Interviewer: What is the target, and where does the binder sit?

Designer: It is methylated-DNA--protein-cysteine methyltransferase, a DNA repair protein from Bacilli. The site is a patch of helices and loops, against which a 77-residue minibinder lays its strands. Every structure and outcome here is a computed prediction, not a laboratory measurement.

Interviewer: The target sequence is: MLQTTYSSPLGKLILLANTDALLGVWYVDQAYLGAKYDLAKIDHSGSPILTQTTEWLDDYFSGRQPAINRLPLAPQTTPFRQQVYQILTTIPYGETMTYQQITERLTQLNHHPTGSARAVGGAVGHNPISIIIPCHRVIGKNGSLTGYAGGLNRKRKLLAFEQQN

The starting binder is: SMSINVVPRGKDEFVIFVEVEEKHGEEAERFLKKHFPKEYERISPDLFIVRVKGEKARKKAEKKLEKLKKKLEKLDQ

Predicted structure:
Amino acid sequence: MLQTTYSSPLGKLILLANTDALLGVWYVDQAYLGAKYDLAKIDHSGSPILTQTTEWLDDYFSGRQPAINRLPLAPQTTPFRQQVYQILTTIPYGETMTYQQITERLTQLNHHPTGSARAVGGAVGHNPISIIIPCHRVIGKNGSLTGYAGGLNRKRKLLAFEQQN
Amino acid sequence: SMSINVVPRGKDEFVIFVEVEEKHGEEAERFLKKHFPKEYERISPDLFIVRVKGEKARKKAEKKLEKLKKKLEKLDQ
Repeated sequence: MLQTTYSSPLGKLILLANTDALLGVWYVDQAYLGAKYDLAKIDHSGSPILTQTTEWLDDYFSGRQPAINRLPLAPQTTPFRQQVYQILTTIPYGETMTYQQITERLTQLNHHPTGSARAVGGAVGHNPISIIIPCHRVIGKNGSLTGYAGGLNRKRKLLAFEQQN
Repeated sequence: SMSINVVPRGKDEFVIFVEVEEKHGEEAERFLKKHFPKEYERISPDLFIVRVKGEKARKKAEKKLEKLKKKLEKLDQ
């Protein structure tokens, strides 16, 4: 596993990858930084995946809409949260989905009642791959932002930025 | 305080993000409207972008934005 940093307009990010996939993208000051990984023990170096990720982030912040499927993602999390993140990647750039709508998609995917707005909120707040898995595009019923691993100020700015492009 | 972040776009275009304290948003916008009337955009009360083309234009824009930074710092005194 290797890590690098990226100086985003919304704050410094830590990027973590193995040889096969991107494992994490965290704001350096967010809750749950590094998830279960001990970042202090992981070497700082470049890799093809880390380079592809920095290029994706440059495209994103320049106002382009880079495709998420350019990057191999491997969020290490629960099966429930993996399903949540798969649904999040289907939310188009500049669009949003409610917590309830995500719960409905989970139920449809599993063919039985699955999750709750609260459980989806937990997944959103623990997103290990910020920006690329677009949990900032999940909003409450009345447009309230409610949760984001990088903080609500960043969530608001990401949404506003996407509306400009 | 104020921060500046420069993001490349293509071979010679740049998107410059300018973040200010919200209390300085109106002063920052007056400055940006004066010096970058066609290039600036306000994203939120405390966040702006300035789009520039060319390395020379990027360097000139950064110099002007440093002047804005000093101006806002003086307002806090």

Each variant is made from the best design so far, the incumbent. The binder's Asp46, in a loop, forms a salt bridge with the target's Lys157. How would Asp46 to Ser change engagement?

Designer: It sharply weakens predicted engagement. The variant has no reliable docked position, which suggests the charge pair matters: a short, neutral serine cannot replace it.

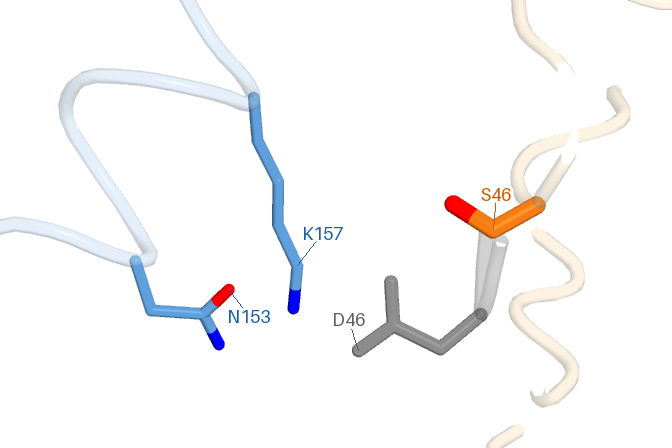
Binder Asp46 to Ser near target Asn153 and Lys157, with the old side chain gray, the new one orange and target residues blue. Dashes in these pictures mark polar contacts in a single prediction; the text goes by what most predictions agree on, which may be fewer bonds.

Interviewer: Arg9, on the binder's first strand, hydrogen-bonds to the backbone of target Ser62 and rests against both that residue and the similarly charged Arg64. With Arg9 to Lys, would binding get stronger?

Designer: No, it is predicted to weaken greatly, and no convincing complex emerges. Lysine keeps the charge, so arginine's reach and hydrogen-bonding geometry are probably what count.

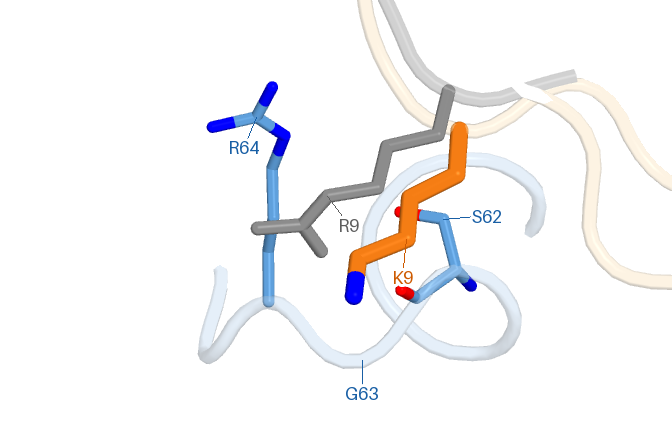
Binder Arg9 to Lys, overlaid on the incumbent's pose, near target Ser62, Gly63 and Arg64.

Interviewer: Val15, on the binder's second strand, also touches target Ser62. Would Val15 to Ala raise or lower binding?

Designer: Lower it substantially, by the prediction. The binder's placement becomes uncertain, perhaps because losing two methyl groups leaves a gap beside that serine.

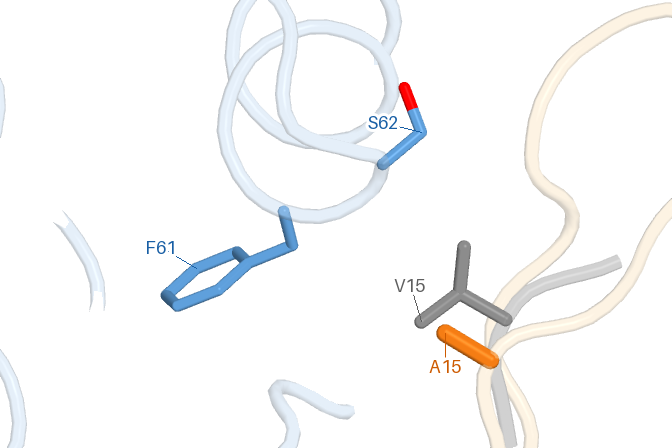
Binder Val15 to Ala near target Phe61 and Ser62.

Interviewer: Arg42, on the binder's third strand, only grazes target Gln164. Is it true that Arg42 to Lys would impair recognition?

Designer: Not true; predicted recognition improves, and this variant becomes the incumbent. Lysine makes equally little contact with that glutamine, so the contacts don't explain the gain.

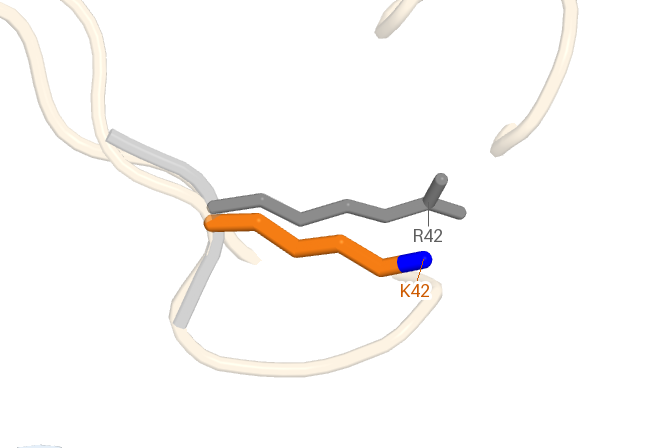
Binder Arg42 to Lys, with no target residue near enough to be drawn.

Interviewer: Leu47, on the binder's fourth strand, lies against target Lys157. How does Leu47 to Phe affect the thermodynamic favourability of binding?

Designer: It is predicted to go up considerably, and Phe47 is carried forward with Lys42. The ring keeps the lysine contact and also reaches target Pro9 and Leu10, plausibly covering nonpolar surface that leucine leaves open.

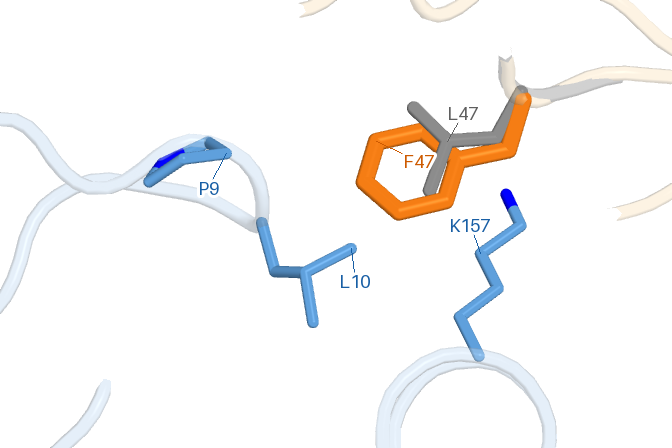
Binder Leu47 to Phe near target Pro9, Leu10 and Lys157.

Interviewer: Back to the binder's Arg9, with its hydrogen bond to target Ser62 and its contact with Arg64. What would Arg9 to Ser do to engagement?

Designer: Modelled engagement weakens, so arginine stays. Serine hardly reaches either residue. Binder Arg51 picks up a hydrogen bond to the Ser62 backbone, but binder Val7 loses target Ser62, and binder Phe47 loses target Pro9. Relieving the charge repulsion apparently doesn't repay the lost contacts.

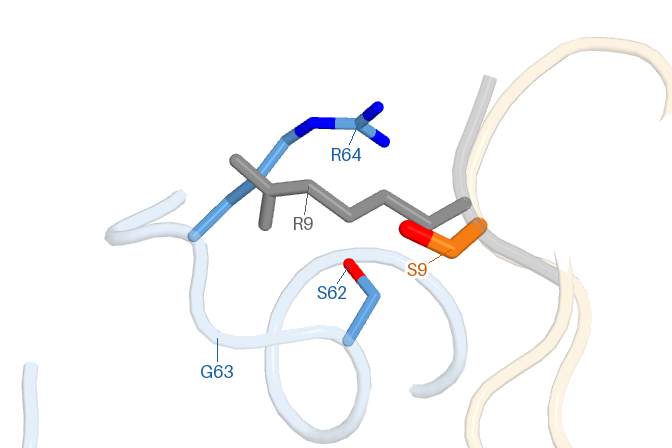
Binder Arg9 to Ser near target Ser62, Gly63 and Arg64.

Interviewer: Phe17, on the binder's second strand, nestles against target Pro9, Phe61 and Phe161. If the binder carried Phe17 to Val, would it bind more strongly?

Designer: No, binding is expected to be much weaker, with no dependable docking. Valine is hydrophobic too, but probably too small to span those three rings.

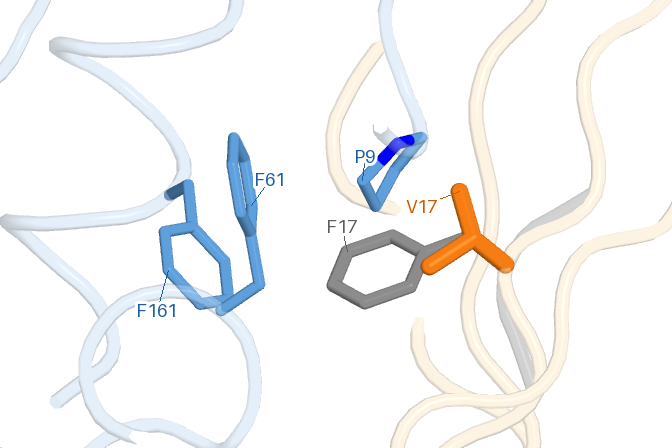
Binder Phe17 to Val, overlaid on the incumbent's pose, near target Pro9, Phe61 and Phe161.

Interviewer: Asn5, on the binder's first strand, hydrogen-bonds to the backbone of target Ser7 and Ser8 and touches Pro9. Relative to the incumbent, would Asn5 to His raise or lower binding?

Designer: Neither; predicted binding stays about the same, and Asn5 is kept. Histidine retains the bond to target Ser7 and lies against all three residues, while binder Phe47 loses target Pro9. The added packing may offset the missing hydrogen bond.

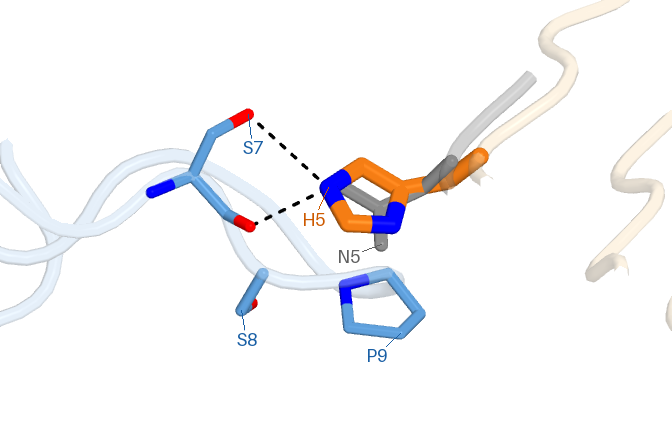
Binder Asn5 to His near target Ser7, Ser8 and Pro9.

Interviewer: Ser44, on the binder's third strand, just brushes target Lys157. Suppose I say Ser44 to Val impairs recognition. True?

Designer: Not true; computed recognition improves, and Val44 joins Lys42 and Phe47 in the incumbent. Valine presses against that lysine, and binder Asp46 gains a salt bridge with target Arg156. A branched, nonpolar side chain likely suits both the strand and the lysine's hydrocarbon stem.

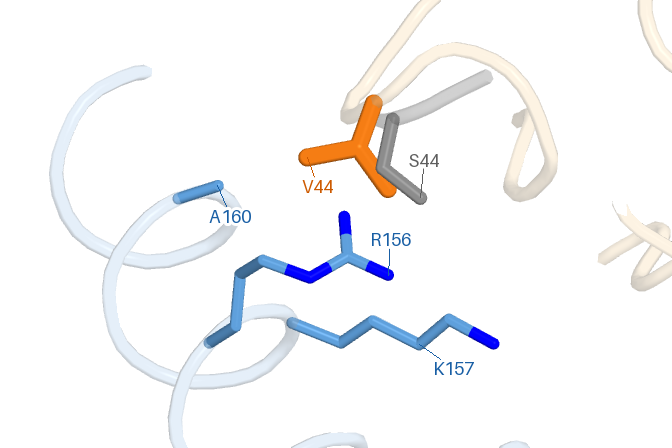
Binder Ser44 to Val near target Arg156, Lys157 and Ala160.

Interviewer: Val7, on the binder's first strand, sits among target Pro9, Asp58, Phe61 and Ser62. What happens to the favourability of binding with Val7 to Ala?

Designer: It drops steeply in the prediction. Of those partners, alanine keeps only Phe61. Binder Asn5 gains packing against target Ser8, but that seems a poor exchange for an underfilled hollow.

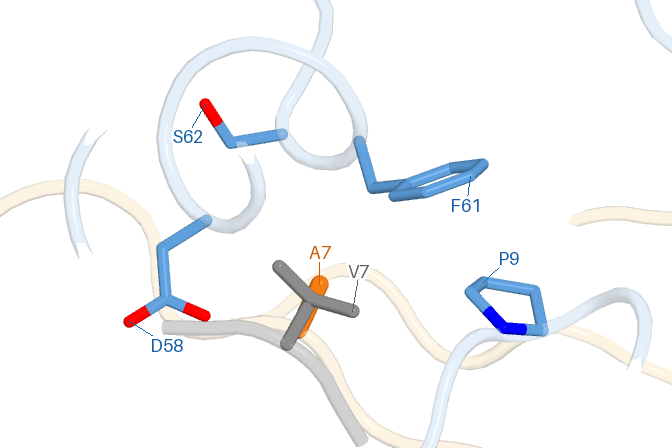
Binder Val7 to Ala near target Pro9, Asp58, Phe61 and Ser62.

Interviewer: The binder's Arg9 still lies along target Ser62 and Arg64, bonded to the serine's backbone. How would Arg9 to Phe change engagement?

Designer: It greatly weakens predicted engagement. The ring touches both residues but cannot make the hydrogen bond. Together with lysine and serine, this points to a need for arginine's particular polar tip, though the contacts don't settle why serine costs least.

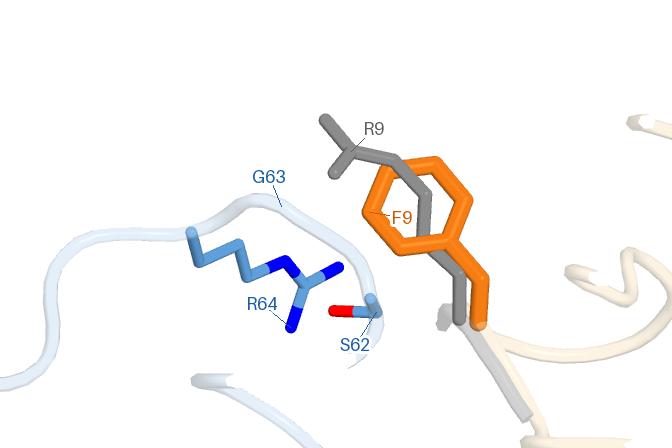
Binder Arg9 to Phe near target Ser62, Gly63 and Arg64.

Interviewer: Take the binder's Val7 again, surrounded by target Pro9, Asp58, Phe61 and Ser62. Would Val7 to Glu make binding stronger?

Designer: No, it is predicted to be far weaker, and the binder finds no trustworthy position. Glutamate would presumably push a negative charge into a partly nonpolar spot, next to the target's negative Asp58.

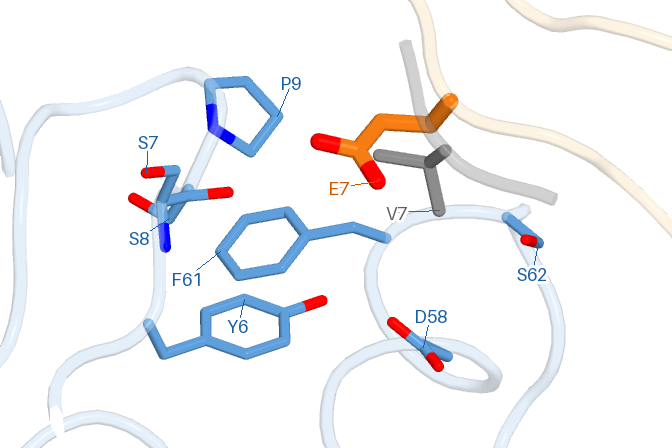
Binder Val7 to Glu with nearby target residues including Pro9, Asp58, Phe61 and Ser62.

Interviewer: At that same binder position, would you expect Val7 to Ile to raise or lower binding?

Designer: Neither; modelled binding is roughly unchanged, so valine remains. Isoleucine touches the same target residues. Set beside alanine and glutamate, it suggests that the spot needs a branched hydrophobic side chain and tolerates an extra carbon without rewarding it.

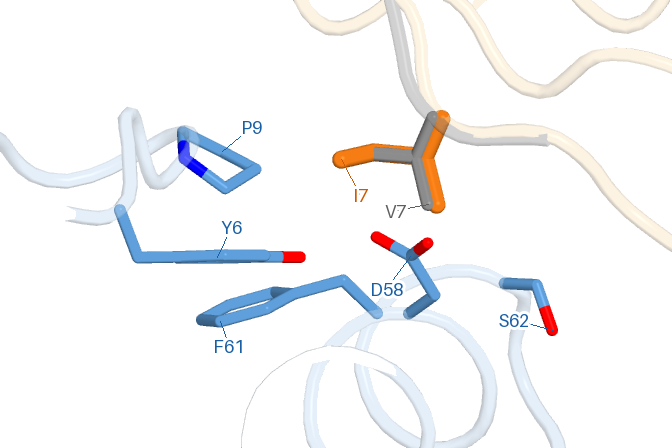
Binder Val7 to Ile near target Tyr6, Pro9, Asp58, Phe61 and Ser62.

Interviewer: The binder's Phe17 meets target Pro9, Phe61 and Phe161. Is it true that Phe17 to Asp would impair recognition?

Designer: True, predicted recognition is severely impaired, with no credible bound arrangement. Aspartate is small and charged, a poor partner for nonpolar rings. Since valine also fares badly, both size and hydrophobicity seem to matter.

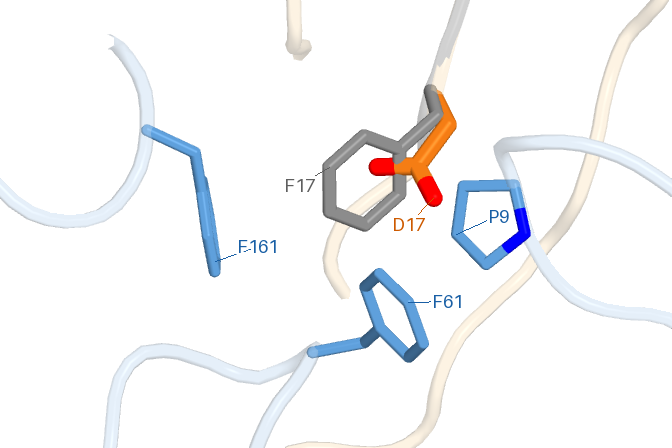
Binder Phe17 to Asp, overlaid on the incumbent's pose, near target Pro9, Phe61 and Phe161.

Interviewer: The binder's Val44 rests on target Lys157. How is the favourability of binding affected by Val44 to Pro?

Designer: It is computed to fall a long way, so the incumbent stands. Proline makes a backbone hydrogen bond to target Arg156, but binder Asp46 loses its salt bridges to target Arg156 and Lys157, and binder Pro8 leaves target Asp58. Proline lacks an amide hydrogen and restricts the backbone, so it may distort the strand and the loop that follows.

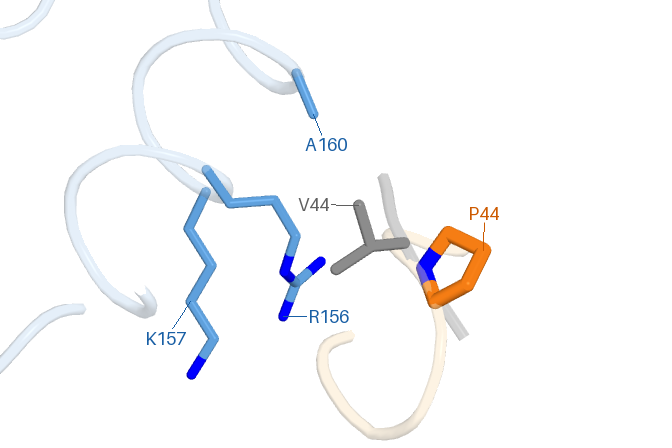
Binder Val44 to Pro near target Arg156, Lys157 and Ala160.

Interviewer: Which design comes out best overall?

Designer: The one carrying the mutations Arg42 to Lys, Ser44 to Val and Leu47 to Phe. Its predicted binding is far better than the starting binder's, and its interface is modelled with confidence.

Its sequence is: SMSINVVPRGKDEFVIFVEVEEKHGEEAERFLKKHFPKEYEKIVPDFFIVRVKGEKARKKAEKKLEKLKKKLEKLDQ

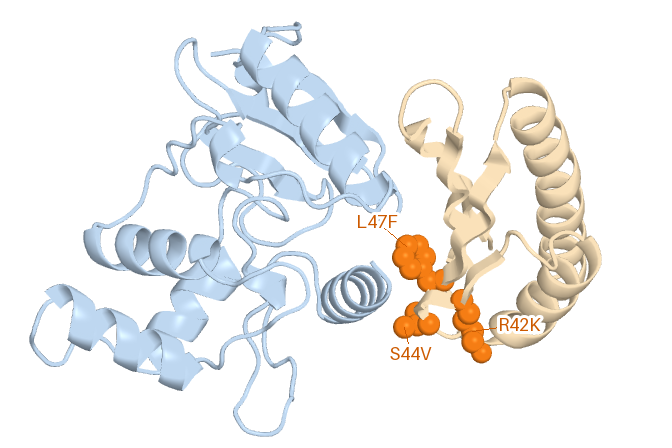
The whole final complex, with the target pale blue, the binder pale orange and side chains that differ from the start as orange spheres.

Interviewer: So what does this target want from a binder?

Designer: The predictions favour a well-filled hydrophobic centre over target Pro9, Phe61 and Phe161. On the binder, that means a large ring at position 17 and valine or isoleucine at 7, with Val15 alongside against target Ser62. Binder Ile43 and Ile49 also touch target Phe161, though no variant tests them.

Around target Lys157, they favour packing combined with opposite charge. Binder Val44 and Phe47 lie against the lysine, the ring also reaching target Leu10, while binder Asp46 pairs with target Arg156 and Lys157. Elsewhere on the binder, position 9 does best with arginine bonding to the target's backbone, position 5 accepts asparagine or histidine, and position 42 prefers lysine to arginine for unclear reasons.

The changes to avoid, by these predictions, are shrinking the binder's side chains at 7, 15 or 17, putting an acid at 7 or 17, replacing Arg9, removing the charge at 46, and placing proline in the strand at 44.